Editing a nanobody against mercuric reductase

The target is mercuric reductase from Actinomycetes, possibly a single domain of it.

Target sequence: MAKSKPRALRLQVQGMSCIGCEQRIGTALRRLDGVVEASADHLTGEVRVRFDPTGTDRGALVERIVLAGYTVEADNATDTNIDTDNDSVPVERGDR

Starting nanobody, numbered sequentially like the target: EVQLVESGGGLVQAGGSLRLSCVASGIDVEDSALAWYRQPPGNERDWVATIVRGQRVSADSVKGRFTVSRDNAKNTLYLQMNSLEPEDTATYYCWDFKNKIWGQGTLVTVSS

Folding the sequences together gives this model.
Amino acid sequence: MAKSKPRALRLQVQGMSCIGCEQRIGTALRRLDGVVEASADHLTGEVRVRFDPTGTDRGALVERIVLAGYTVEADNATDTNIDTDNDSVPVERGDR
Amino acid sequence: EVQLVESGGGLVQAGGSLRLSCVASGIDVEDSALAWYRQPPGNERDWVATIVRGQRVSADSVKGRFTVSRDNAKNTLYLQMNSLEPEDTATYYCWDFKNKIWGQGTLVTVSS
């Protein structure tokens, strides 16, 4: 029996240019066990997820968004990190 | 057969640094979605950082201090941990999202 309440997470996502992208992200997230609600806003880039932490976590949510073809901005402490370079980052994602 | 083997843990003073390694076999790190998790003593396993398609994302609690990276030639995932705090004390695990495989873990102890 799970005692935890659903948690809410907000992510900033790049690469959403239209309503179709919102639906693609929402669909990708809802495929994960434990996702209660998922929505994306292509005008702001915000993705909001409510989820059961016993079934999924932020790492899994990020993984699905990136596999769907979008870039997740690191949290506020990533002011430099992502733009963002390292030794294996594809040019399209790591350098902008 | 997918295997992940972590190493590099140890005892370190607060403010110090460590680099953890996760050597993979049975998958190519370059093409994989991989993460670091940690389990503090007596607590649940907690997400630390993910690398997928070269994109890196980390938890708020370690942001700016920990960096996930990989070396594709050595098929190894790394976690560079800087400015360590006693609260970072935990067993650190490597995770493969696709195959749902954990490594055995490597213990990091940060003394105050």
């Amino acid at each position: 029996m799970a005692k935890s309440k659903p948690r809410a997470l907000r992510l900033q996502v790049q690469g959403m240019s239209c309503i179709g992208c919102e639906q693609r992200i929402g669909t990708a997230l809802r495929r994960l066990d434990g996702v209660v609600e998922a929505s994306a806003d292509h005008l702001t880039g915000e993705v909001r997820v409510r989820f059961d932490p016993t079934g999924t976590d932020r790492g899994a949510l990020v993984e699905r968004i990136v596999l769907a073809g979008y870039t997740v901005e690191a949290d506020n402490a990533t002011d430099t990190n992502i733009d963002t370079d390292n030794d294996s980052v594809p040019v399209e994602r790591g350098d902008r | 057969e997918v295997q992940l083997v972590e190493s590099g843990g140890g005892l370190v003073q607060a403010g110090g640094s460590l680099r953890l390694s996760c050597v993979a076999s049975g998958i190519d790190v370059e093409d994989s979605a991989l993460a670091w998790y940690r389990q503090p003593p007596g607590n649940e396993r907690d997400w630390v950082a993910t690398i997928v398609r070269g994109q890196r994302v980390s938890a708020d609690s370690v942001k700016g201090r920990f960096t996930v990276s990989r070396d594709n030639a050595k098929n190894t995932l790394y976690l560079q941990m800087n400015s360590l705090e006693p609260e970072d004390t935990a067993t650190y695990y490597c995770w493969d999202f696709k195959n749902k495989i954990w490594g055995q873990g490597t213990l990091v102890t940060v003394s105050s």

Every structure here, and every gain, loss or tie, is a computational estimate rather than a measurement.

The first mutant changes V to I at position 52 and R to I at position 56, both in CDR2, and scores below its parent, the starting design. In the parent, V52 rests against the target's helix residues V66 and L67, while R56 only grazes the target. The mutant cannot be placed reliably, so contacts do not reveal which edit is responsible.

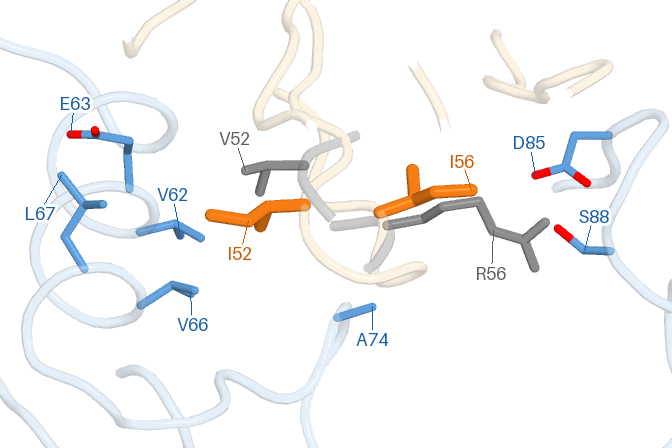
V to I at 52 and R to I at 56 near target V66, L67 and A74, with old side chains gray, new ones orange and target residues blue. Here and below, any dashes link polar atoms that lie close in one sampled model; the description keeps to bonds found in a majority of the models.

With R to Y at position 53, also in CDR2, and R to Q at position 56, computed binding is about unchanged. Y53 still lies against target V66 and L67 but lacks the arginine's hydrogen bond to the V66 backbone. Q56 makes no lasting contact, and binder V52 slips off L67. Neither arginine appears essential, but the parent stays.

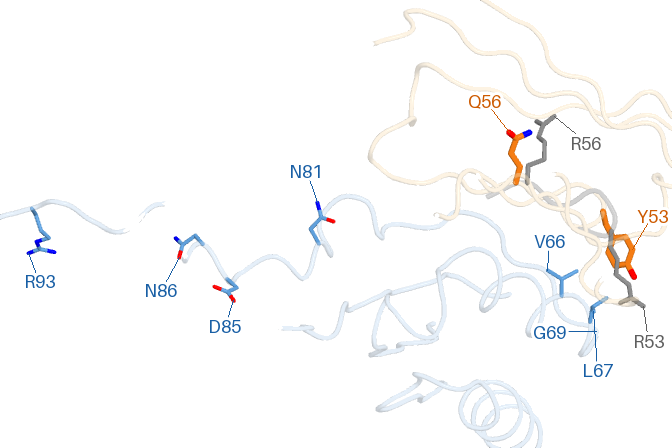
R to Y at 53 and R to Q at 56, with target V66, L67 and N81.

V to L at position 52 ranks level with the parent and is not kept. Leucine covers the same hydrophobic pair, target V66 and L67. As the pose shifts, binder D46 gains a salt bridge to target R58 and binder Q55 a hydrogen bond to the target's Y70 backbone, while binder A33 leaves target E63. These changes may roughly cancel.

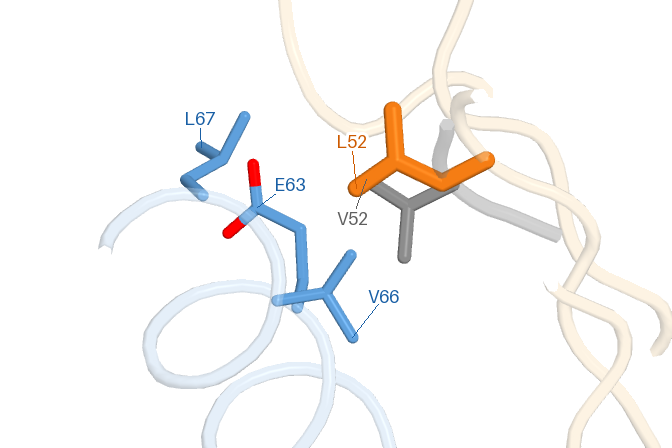
V to L at 52 beside target E63, V66 and L67.

Pairing R to Q at position 53 with F to W at position 97, in CDR3, weakens the modelled interaction. The parent's F97 lies on target G59, A60 and E63, where small residues leave the helix backbone exposed. Tryptophan may be too large here, but the pose is uncertain and neither edit is tested alone.

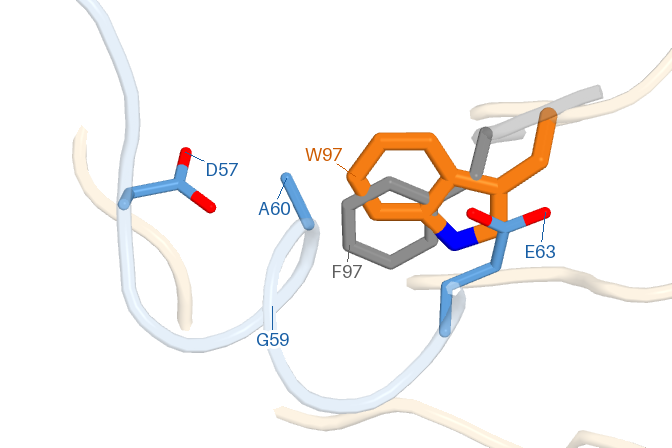
F to W at 97 near target G59, A60 and E63.

A to L at position 33, in CDR1, together with F to Y at position 97, ranks lower. Both original side chains touch target E63, and both replacements are larger. Crowding is plausible, though no dependable pose emerges to confirm it.

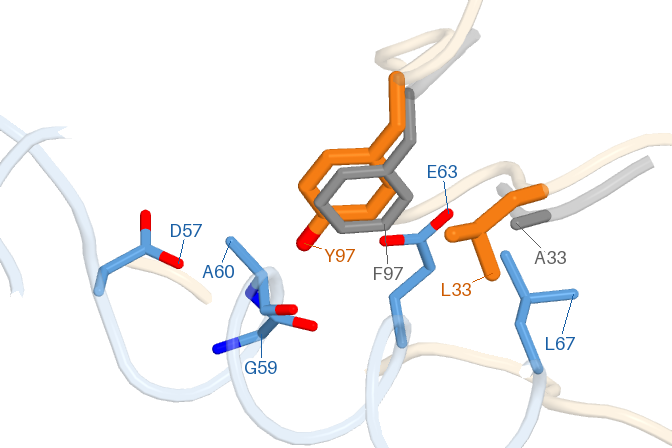
A to L at 33 and F to Y at 97, overlaid on the parent's pose near target G59, A60 and E63.

R to G at position 53 and R to Q at position 56 leave the mutant scoring about the same as the parent, which is retained. Neither new residue holds a contact, and binder A33 loses target E63. Since even removing its side chain is tolerated, R53 probably contributes little.

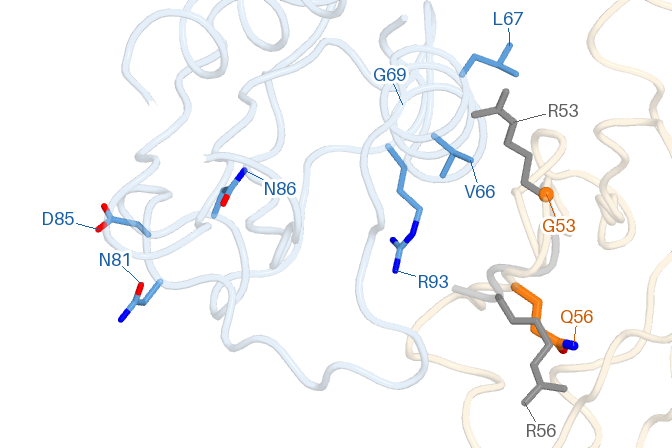
R to G at 53 and R to Q at 56, with target V66, L67 and N81.

Computed binding goes down with R to Y at position 53 and F to E at position 97, and no convincing pose is found. Y53 was tolerated earlier, so suspicion falls on E97, which would replace a nonpolar ring with a negative charge beside the target's negative E63.

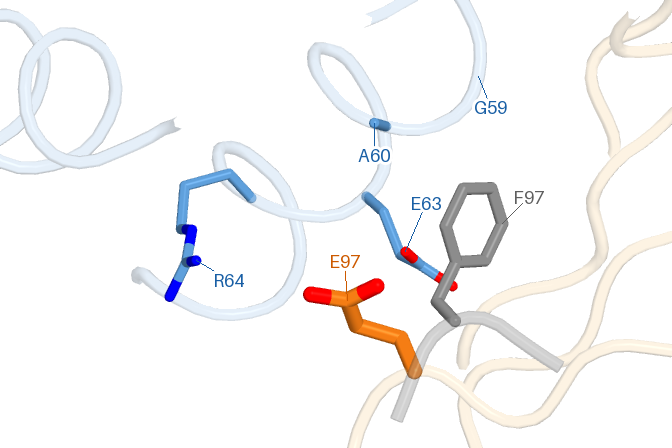
F to E at 97 near target G59, A60, E63 and R64.

V to K at position 52 scores below the parent. The pose is unreliable, but this edit comes alone. Target V66 and L67 accepted leucine in place of valine, and their hydrocarbon side chains probably offer a charged lysine nothing to make up for lost water.

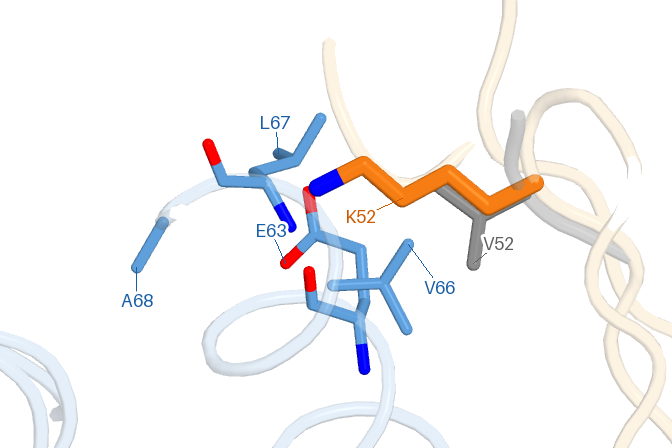
V to K at 52, overlaid on the parent's pose beside target E63, V66 and L67.

The mutant with R to K at position 53 and F to I at position 97 also ranks lower, without a trustworthy pose. Given the tolerance at 53, the likelier cause is exchanging a flat ring for a branched side chain over target G59 and A60.

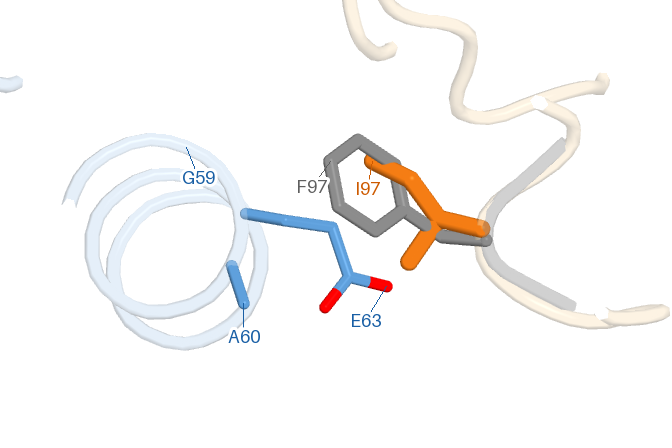
F to I at 97, overlaid on the parent's pose near target G59, A60 and E63.

R to V at position 56 and V to Y at position 57, both in CDR2, make the modelled interaction much stronger. Binder V57 touched target V62 and V72. Y57 keeps these, extends to V66 and A74, and hydrogen bonds to the V72 backbone. Tyrosine suits this nonpolar patch between helix and loop, offering a broad ring and a polar tip. In the shifted pose, the backbone of binder S58 bonds to target R58, while binder V52 and R53 release L67 and Q55 releases V66. V56 only brushes target T78, so Y57 is the likelier contributor, though it is not isolated. This mutant becomes the parent.

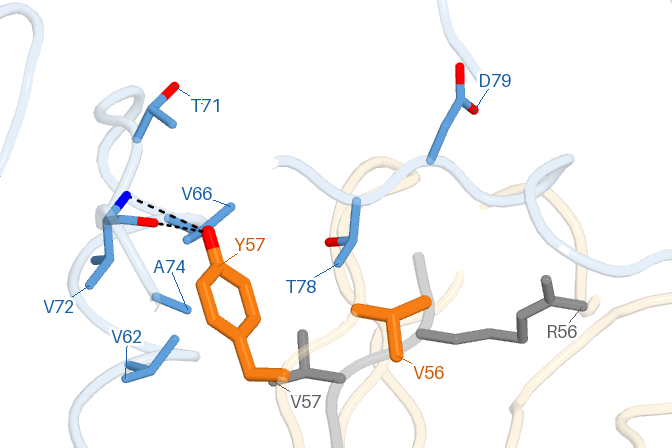
R to V at 56 and V to Y at 57, with target V62, V66, V72, A74 and T78.

T to H at position 50, in CDR2, with R to W at position 53 scores far below the new parent. There, T50 lightly touches target G59 and E63, and R53 leans on V66. A ring at 50 may not fit so close to the helix, but with no reliable pose, either edit could be at fault.

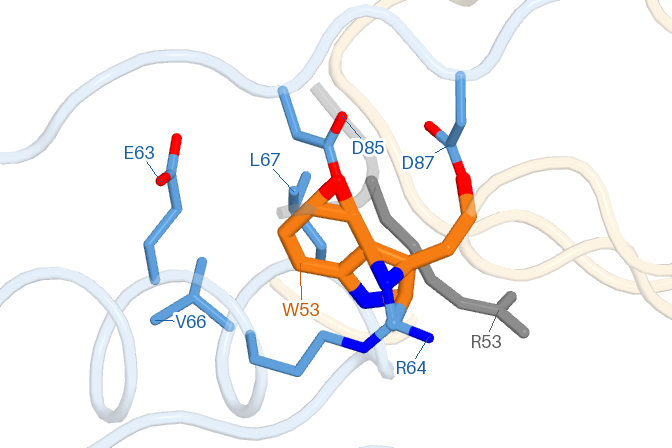
R to W at 53 near target E63, V66 and L67.

G to M at position 54, in CDR2, and Y to D at position 57 bring computed binding down. Position 54 has no stable contact before or after. The binder's new D57 forms a salt bridge with target R58 and still touches V62, but gives up V66, V72 and A74. Binder Q55 takes over hydrogen bonding to the V72 backbone, and binder S58 loses its bond to R58. A charge pair apparently cannot replace the ring's coverage.

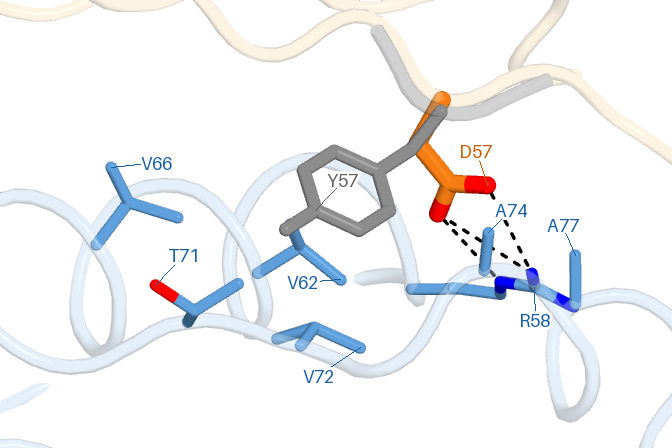
Y to D at 57, with target R58, V62, V66, V72 and A74.

Combining R to Y at position 53 with A to P at position 59, in CDR2, ranks much lower. Y53 touches target V66 as arginine did, and P59, like alanine, only skims target R58. However, the pose moves and the binder's framework D60 loses its salt bridge to R58. Proline restricts the backbone and may displace its neighbour.

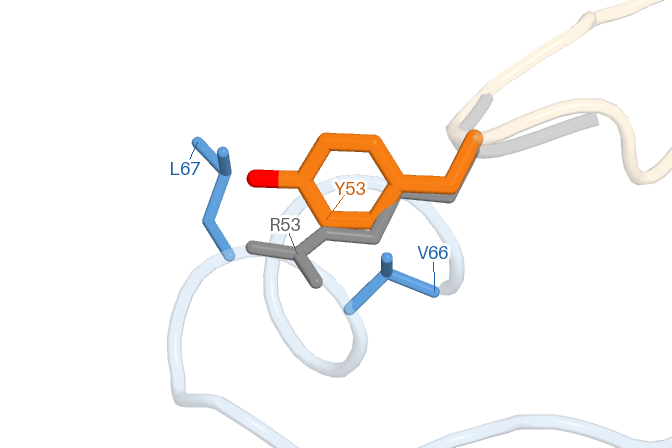
R to Y at 53 beside target V66 and L67, with the parent overlaid on the mutant's pose.

S to Y at position 58, in CDR2, plus F to Y at position 97 scores above the parent, and both edits carry forward. Y58 makes only faint contact with target R58, without the serine's backbone hydrogen bond. Y97 keeps the ring on target A60 and E63 and adds a hydrogen bond to the G59 backbone, a plausible source of the gain. Y97 also appeared in a lower-ranking mutant, with L33 and an earlier parent, so its surroundings seem to matter.

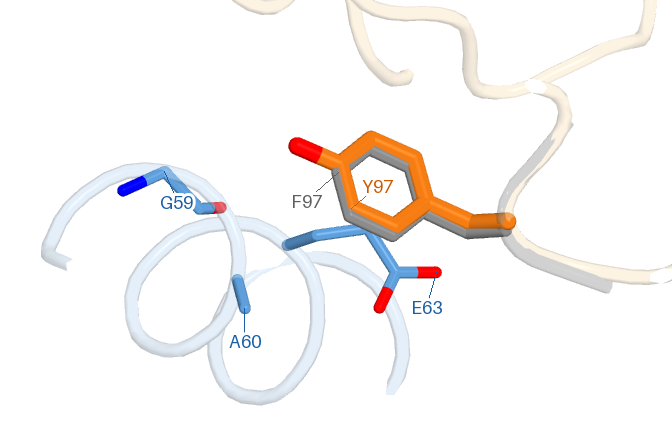
F to Y at 97 beside target G59, A60 and E63.

With T to F at position 50, the modelled interaction becomes far weaker and the pose uncertain. Threonine only just reaches target G59. As with histidine earlier, the result suggests too little room for a ring: a light contact need not mean an empty pocket.

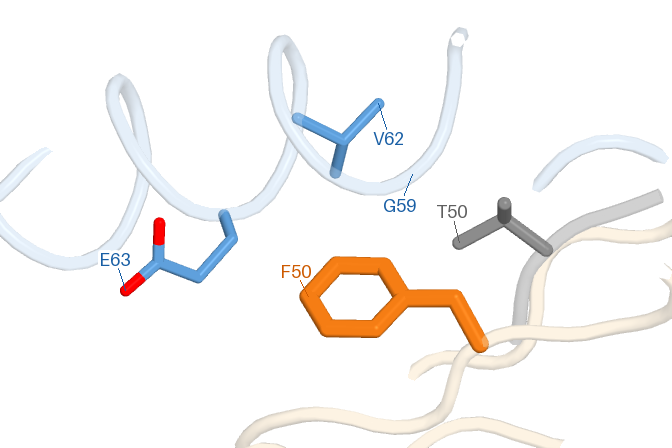
T to F at 50 near target G59, V62 and E63.

G to E at position 54 and Y to H at position 97 send computed binding sharply down, leaving no credible pose. The shorter histidine may miss the tyrosine's bond to target G59. Although G54 has no lasting target contact, replacing it could also strain the CDR2 turn, and the two effects cannot be separated.

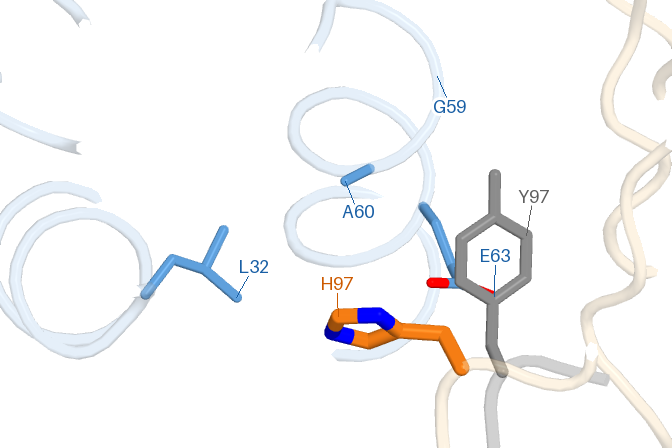
Y to H at 97 near target G59, A60 and E63.

A to S at position 33 ranks higher and is kept. Serine preserves the alanine's contact with target E63 and adds a hydrogen bond to it, while the pose adjusts to bring binder T50 against E63 too. A small hydroxyl seems well suited to this glutamate, giving it a partner with little added bulk.

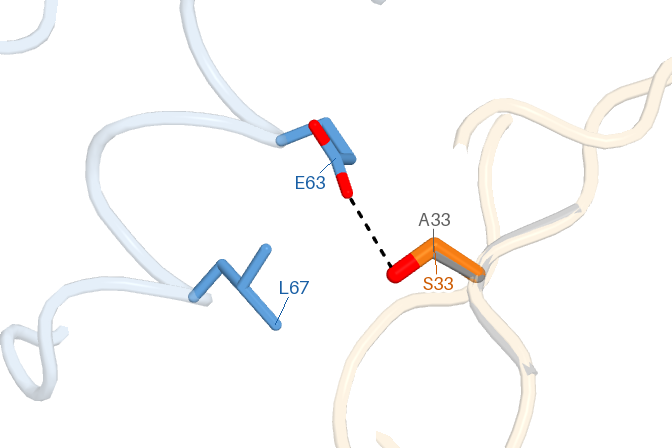
A to S at 33 near target E63 and L67, with the parent overlaid on the mutant's pose.

This last mutant is the best overall and scores far above the start, with a confidently predicted interface. It carries A to S at position 33, R to V at 56, V to Y at 57, S to Y at 58 and F to Y at 97.

Final sequence: EVQLVESGGGLVQAGGSLRLSCVASGIDVEDSSLAWYRQPPGNERDWVATIVRGQVYYADSVKGRFTVSRDNAKNTLYLQMNSLEPEDTATYYCWDYKNKIWGQGTLVTVSS

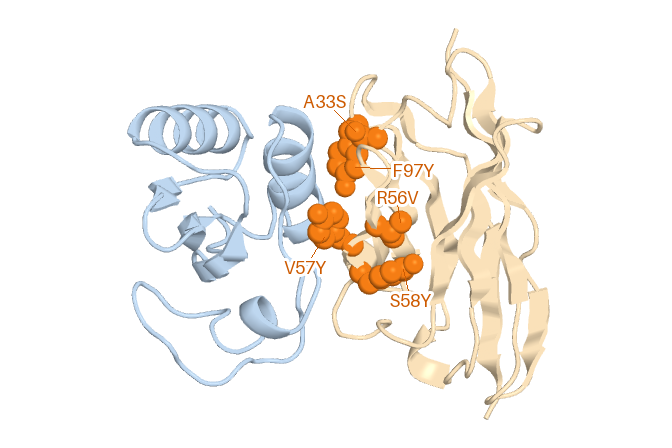
The final complex, with the target pale blue, the binder pale orange and side chains that differ from the start as orange spheres.

The predictions favor a binder that covers the target's helix from R58 to V66 and reaches the adjoining loop. They favor tyrosine at binder position 57, spanning target V62, V66, V72 and A74, and tyrosine at 97, lying on A60 and E63, each with a hydrogen bond to the target backbone. Small hydroxyl-bearing residues suit 33 and 50 beside target E63, and valine or leucine suits 52 beside V66. Positions 53 and 56 appear more forgiving.

The framework, never edited, supplies further contacts in the final model. Binder Y37 hydrogen bonds to target D57, and binder W47 lies over D57, R58 and G59. Binder D60 and K63 form salt bridges with target R58 and D79 respectively, although D60 also sits near the like-charged D79.

The predictions argue against phenylalanine at 50 and lysine at 52. From paired edits, and so less firmly, they also discourage leucine at 33, histidine at 50, isoleucine at 52, replacing G54, aspartate at 57, proline at 59, and anything tried at 97 other than phenylalanine or tyrosine.